The target was the bifunctional inhibitor/plant lipid transfer protein/seed storage helical domain-containing protein from Digitaria exilis.

Target sequence: MLVLAVGVSVQVTGVKNIGCRNSEKQRILHDCARLLRHDDLPIIVGRDSLCCCAVRAVPHKNMTCIAGLLTDAEKKLHSADKIQRLEPLC

Starting nanobody, with both chains numbered sequentially: QVQLVESGGGSVQAGGSLRLSCAASGNISSGLSAGWFRQAPGKEREGVAALRNRDRKTYYADSVKGRFTVSLDNAKNTVYLQMNSLKPEDTALYYCAALEVVRSRSSVYFISSGYWGQGTQVTVSA

Predicted structure:
Amino acid sequence: MLVLAVGVSVQVTGVKNIGCRNSEKQRILHDCARLLRHDDLPIIVGRDSLCCCAVRAVPHKNMTCIAGLLTDAEKKLHSADKIQRLEPLC
Amino acid sequence: QVQLVESGGGSVQAGGSLRLSCAASGNISSGLSAGWFRQAPGKEREGVAALRNRDRKTYYADSVKGRFTVSLDNAKNTVYLQMNSLKPEDTALYYCAALEVVRSRSSVYFISSGYWGQGTQVTVSA
């Protein structure tokens, strides 16, 4: 049931997440910066860290929503995959 | 219920060595991963080393790689941190913790439960 190509702006699969804010993204990028690099270095973090506090402050810890807010420039600096991995950890 | 107790801290001159112990008590499954964290005054606690118990693979923060070694003695349920070539910047209160392990495409990261022991002080003088 995919309805595309009609003249009205109907999006079947393109509904953006509305459960997170840009300010929450910015907090995550700031407080989790060391965890989000595009590298293979080990990252060892505490559940009580500022990073995990920022994650828990997002409704439902919705890291898929946060990853969806990344700009192209932010994706070059931060791994969206690692952001999503924070959800079950924190 | 598992309890973790740190020991082995002390004072040493730069270039010296110390060995920290993390003794686990209670009924411990062989699947428990463990690691070491440290906290210097005015800084957030940072991860130092981790051991994934399943395959005994070890991981280290860049600042200690080549100088610190984590190991496990299953018979004693004890995780060790051997610290060599110590520097004044290694001065901190050291904690051990149980870890949850997650792999990402090219990275491995560990997260503690947030329950900390009392820690053991390491002081490295110039």

All structures and outcomes were computed rather than measured, with each change judged by how a structure prediction model scored the interface.

The first trial, Ile111Glu in the binder's CDR3, lowered predicted affinity. The isoleucine had rested against the target's Val45, Arg47 and Leu89, but the variant could not be placed reliably, so its contacts were unknown. A carboxylate beside valine and leucine probably cost more in lost hydration than the nearby arginine could repay.

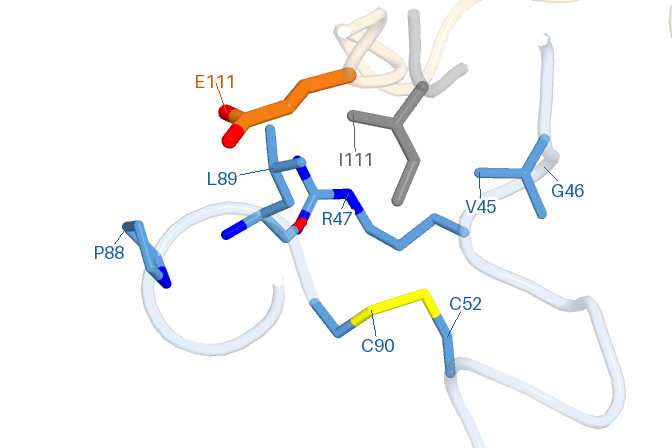
Ile111Glu overlaid on the earlier pose near Val45, Arg47 and Leu89, with the old side chain gray, the new one orange and target residues blue. The close-ups each come from a single predicted structure, whose polar contacts are dashed; a bond that most other predictions lack is treated as absent in the text.

Ala50Asn, in CDR2, was disfavored by the calculation. The alanine's methyl group had touched the target's Ile44. Again the binding geometry was uncertain, although a larger, polar amide was plausibly a poor neighbor for that hydrocarbon side chain.

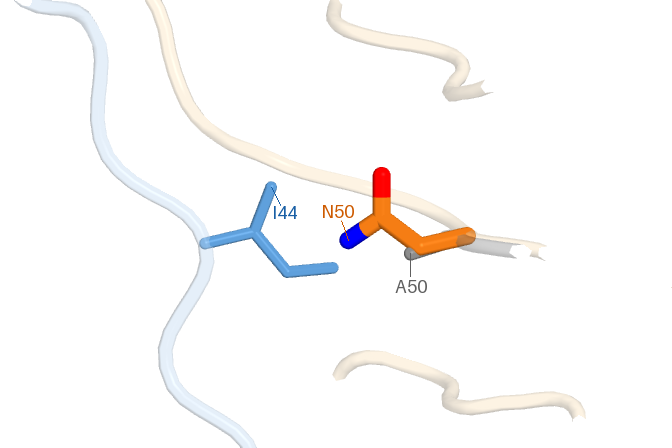
Ala50Asn overlaid on the earlier pose beside the target's Ile44.

With Tyr109Met in CDR3, predicted binding was much stronger. Methionine met the same target residues as tyrosine: Ile43, Arg85 and Leu89. New contacts appeared nearby, between the binder's Arg105 and the target's Asp81, and between the binder's Ser107 and the target's Asp40. A flexible, nonpolar chain may have fitted this spot more easily than a rigid ring, letting the loop settle closer. This variant became the best design so far.

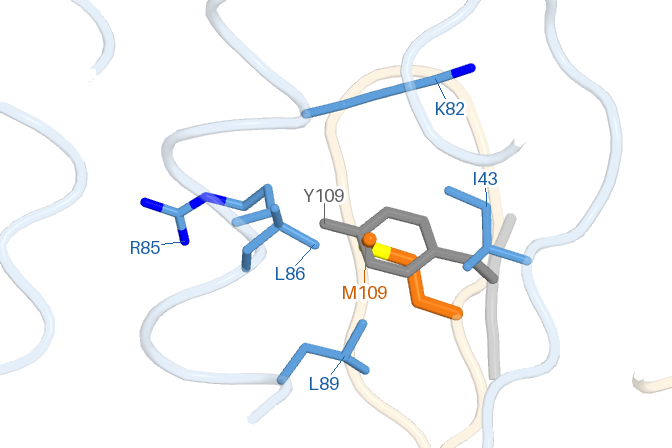
Tyr109Met among the target's Ile43, Arg85 and Leu89.

Tyr59Phe, in CDR2, proved far inferior by the score. Both rings lay against the target's Pro42, and the only chemical difference was the missing hydroxyl. That group may have mattered for solvation or for positioning the ring, but the contacts did not explain so large a drop.

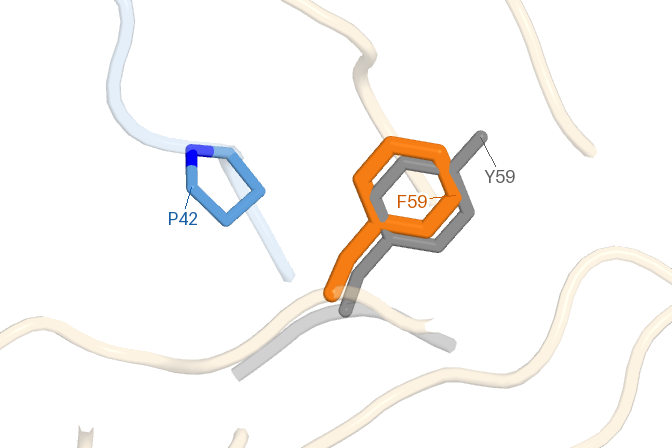
Tyr59Phe next to the target's Pro42.

Predicted affinity was lower for Ser104Thr, back in CDR3. Threonine leaned on the target's Arg85 just as serine did in the best design so far, and the binder's Ile111 even gained a contact with the target's Cys90. The branched side chain may have strained the loop, though nothing in the contacts accounted for the loss.

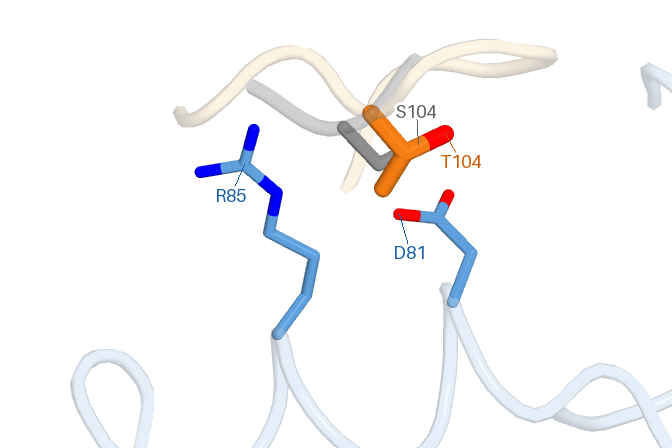
Ser104Thr near the target's Asp81 and Arg85.

The next trial, Ile111Ala, gave higher predicted affinity. Isoleucine had by then been touching the target's Val45, Gly46, Arg47 and Leu89, whereas alanine kept only the last two. Together with the glutamate result, this suggested that the site suited a nonpolar group but had no need for bulk. Trimming it may have eased the approach of the neighboring binder backbone to the target. Ala111 was carried forward alongside Met109.

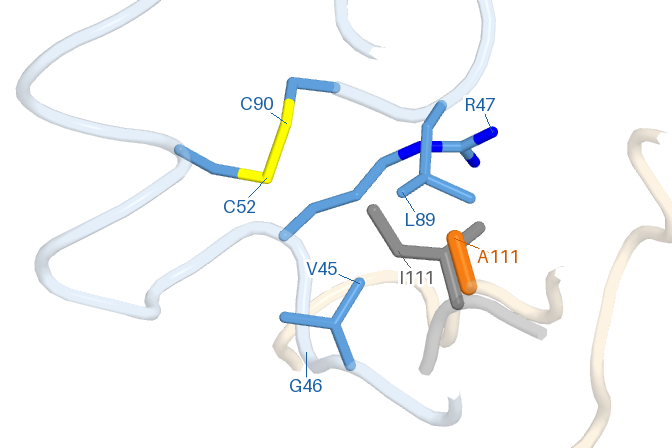
Ile111Ala with the target's Val45, Gly46, Arg47 and Leu89.

Ser106Asn, also in CDR3, weakened predicted binding. The serine hydroxyl had made a hydrogen bond to the backbone of the target's Asp39, while asparagine only grazed the target's Asp40. Although polar, the longer side chain apparently could not present its donor in the same place.

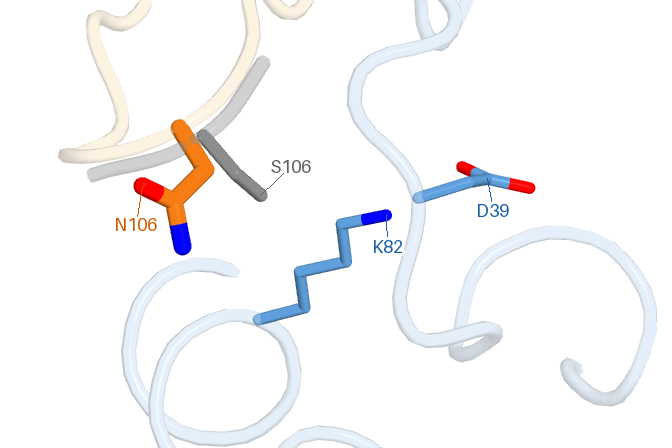
Ser106Asn near the target's Asp39 and Lys82.

One position along, Ser107Met was inferior by the score. This serine had formed hydrogen bonds to the target's Lys82 and to the backbone at its Asp39 and Leu41. Methionine exchanged them for packing against Ile43 and Lys82. The binder's Ser106 also lost its bond to Asp39, and its Arg105 lost both a backbone hydrogen bond and packing with the target's Asp81. The small hydroxyl seemed to anchor this whole stretch of the loop.

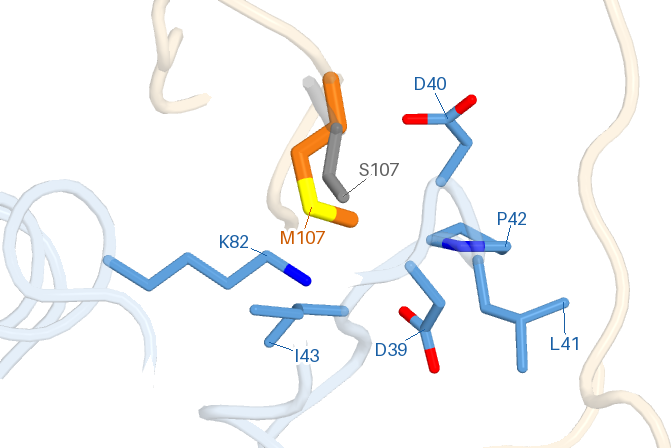
Ser107Met among the target's Asp39, Leu41, Ile43 and Lys82.

The calculation strongly disfavored Phe110Gln. This CDR3 phenylalanine had paired its backbone with the target's Ile43 and Val45, in the manner of a beta sheet, while packing against Ile44. No dependable pose emerged for the variant. Glutamine could in principle make the same backbone bonds, so the likelier problem was the loss of the hydrophobic ring that supported the pairing.

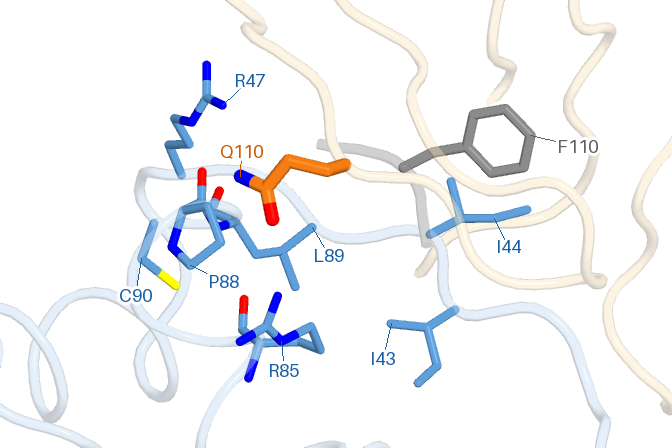
Phe110Gln overlaid on the earlier pose near the target's Ile43, Ile44 and Leu89.

For Ser107Leu, predicted binding was much weaker. Leucine merely rested on the target's Lys82, without any of serine's hydrogen bonds, and the binder's Arg105 and Ser106 again lost their bonds to the target's Asp81 and Asp39. Its branched chain was perhaps even harder than methionine to accommodate in this polar site.

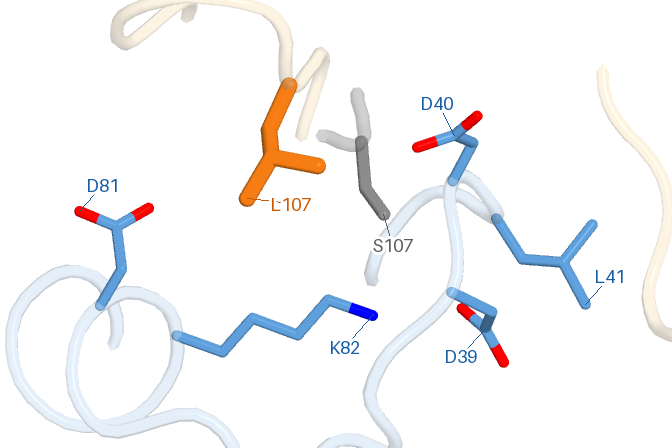
Ser107Leu near the target's Asp39, Leu41, Asp81 and Lys82.

Arg103Ser, in CDR3, left predicted affinity essentially unchanged. Both arginine and serine only brushed the target's Arg85, so neither length nor charge appeared to count for much here. The best design so far kept its arginine.

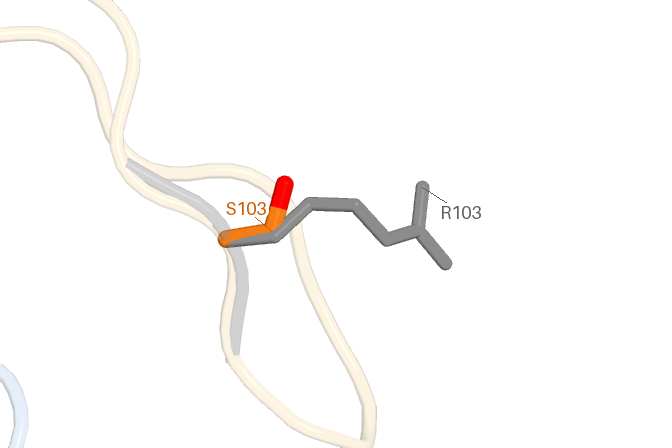
Arg103Ser, with no target residue close enough to be drawn.

The replacement Ser112Asp, further along CDR3, was superior by the score. Serine had made backbone-to-backbone hydrogen bonds with the target's Val45 and Arg47. Aspartate kept the Val45 pairing and engaged Arg47 differently: its backbone bonded to the arginine, its side chain bonded to the arginine's backbone, and the two residues packed together. A negative charge plausibly suited this neighbor, although no salt bridge was modelled between them. The gain came even though the binder's Trp116 lost its hydrogen bond and packing with the target's Asp48. Asp112 joined the best design so far.

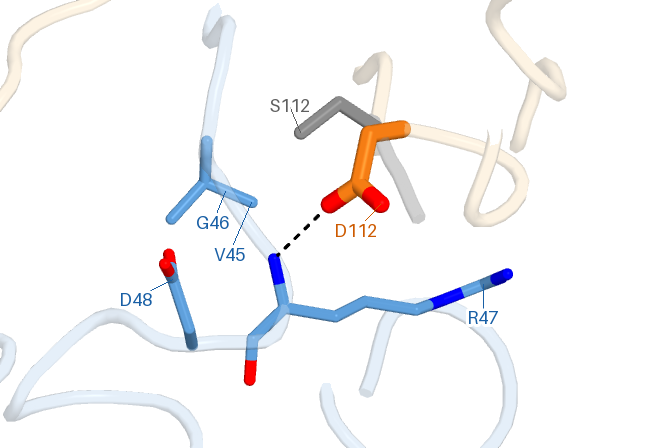
Ser112Asp beside the target's Val45, Gly46, Arg47 and Asp48.

Phe110Ser brought a steep fall in predicted affinity. As with glutamine, the model could not settle on a trustworthy complex, leaving the fate of the backbone bonds to the target's Ile43 and Val45 unknown. Two polar side chains of different lengths had now fared badly, supporting the inference that the ring against the target's Ile44 mattered.

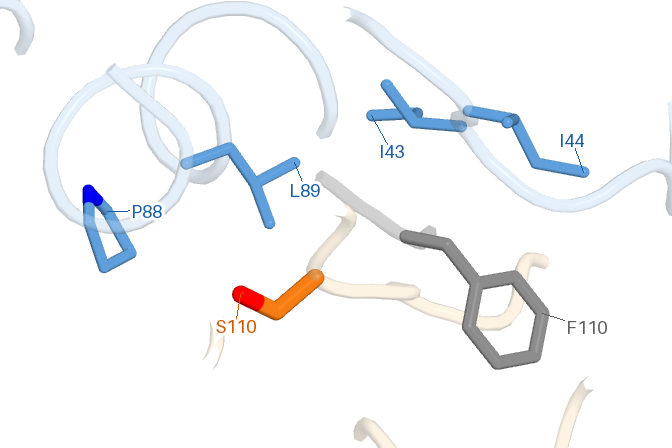
Phe110Ser with the target's Ile43, Ile44, Pro88 and Leu89.

Ser107Glu was heavily disfavored by the calculation. Glutamate touched the target's Asp40 and Lys82 but lacked serine's hydrogen bonds, and its charge sat close to the like charges of Asp40 and Asp81. The binder's Ser106 lost its bond to the target's Asp39, and its Val102 came away from the target's Arg85. Repulsion probably added to the cost of removing the hydroxyl.

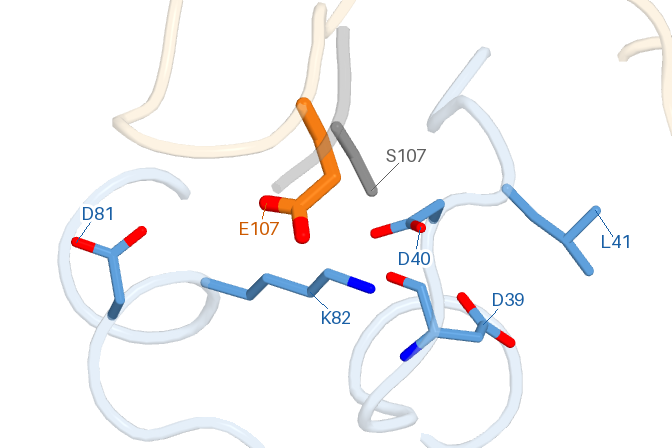
Ser107Glu among the target's Asp39, Asp40, Asp81 and Lys82.

With Arg105Lys in CDR3, the score was about the same. Lysine preserved both the packing and the hydrogen bond with the target's Asp81. That bond came from the binder's backbone, which likely explained why either long, basic side chain served. Arginine was retained.

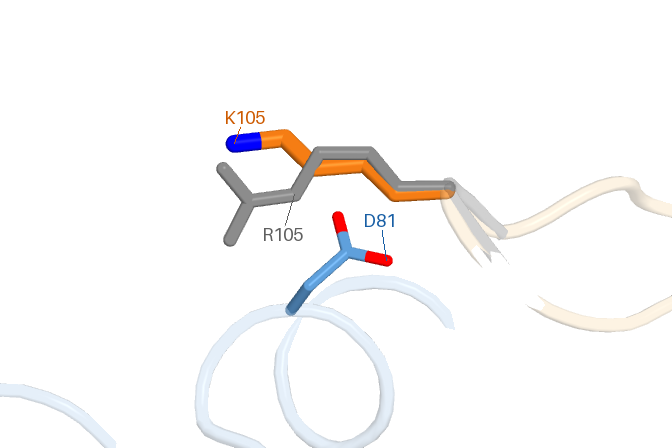
Arg105Lys beside the target's Asp81.

Ser107Asp made predicted binding far weaker. Its pose was too uncertain to show what replaced serine's bonds to the target's Asp39, Leu41 and Lys82. Aspartate is short, but its carboxylate cannot donate a hydrogen bond to a backbone carbonyl, and it would have faced an already acidic patch. All four replacements here pointed to a need for a small, neutral hydrogen bond donor.

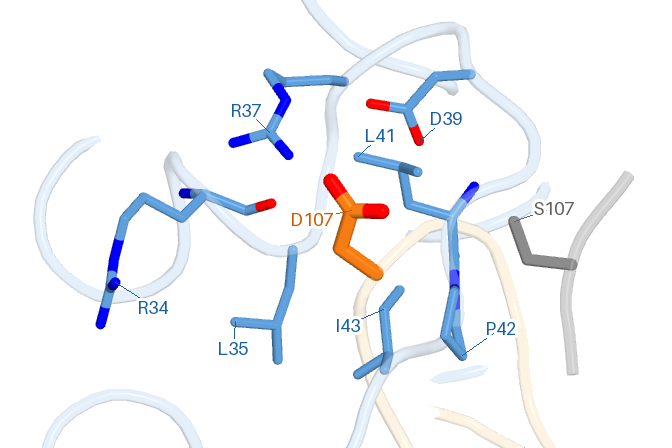
Ser107Asp overlaid on the earlier pose near the target's Asp39, Leu41, Pro42 and Ile43.

The best design overall carried Tyr109Met, Ile111Ala and Ser112Asp. It was far superior to the starting nanobody by the score, and its interface was predicted with confidence.

Final sequence: QVQLVESGGGSVQAGGSLRLSCAASGNISSGLSAGWFRQAPGKEREGVAALRNRDRKTYYADSVKGRFTVSLDNAKNTVYLQMNSLKPEDTALYYCAALEVVRSRSSVMFADSGYWGQGTQVTVSA

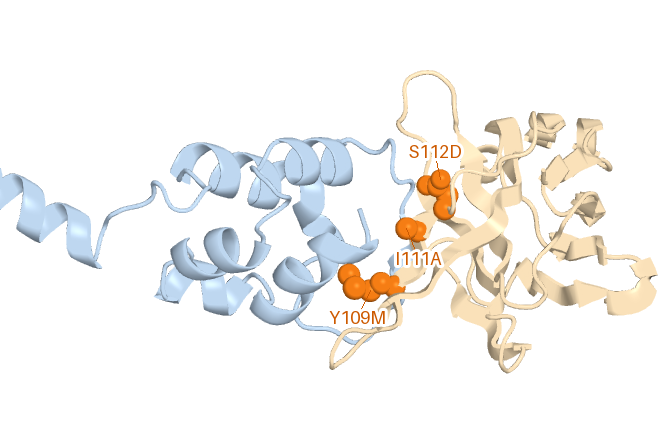
The final complex, with the target pale blue, the binder pale orange and the side chains that differ from the start as orange spheres.

For this target, the predictions favored a CDR3 that paired its backbone, through Val108, Phe110 and Asp112, with the target's Ile43 to Val45 strand. They favored nonpolar side chains along that stretch, each of a suitable size: an aromatic ring at binder position 110 against Ile44, flexible methionine at 109 against Ile43, Arg85 and Leu89, and small alanine at 111. The target's Arg47 was served by the binder's Asp112 and a salt bridge from its Glu100. Outside CDR3, the binder's Ala50 and Tyr59 were preferred against the target's Ile44 and Pro42. Its framework residues Phe37, Glu44 and Arg45 also made contacts, but were not tested.

Near the target's Asp39, Asp81, Lys82 and Arg85, the calculations favored serines at binder positions 104, 106 and especially 107, while 103 and 105 each tolerated the replacement tried. They argued against bulk or negative charge at 107, polar side chains at 50 and 110, glutamate at 111, and removal of the hydroxyl at 59.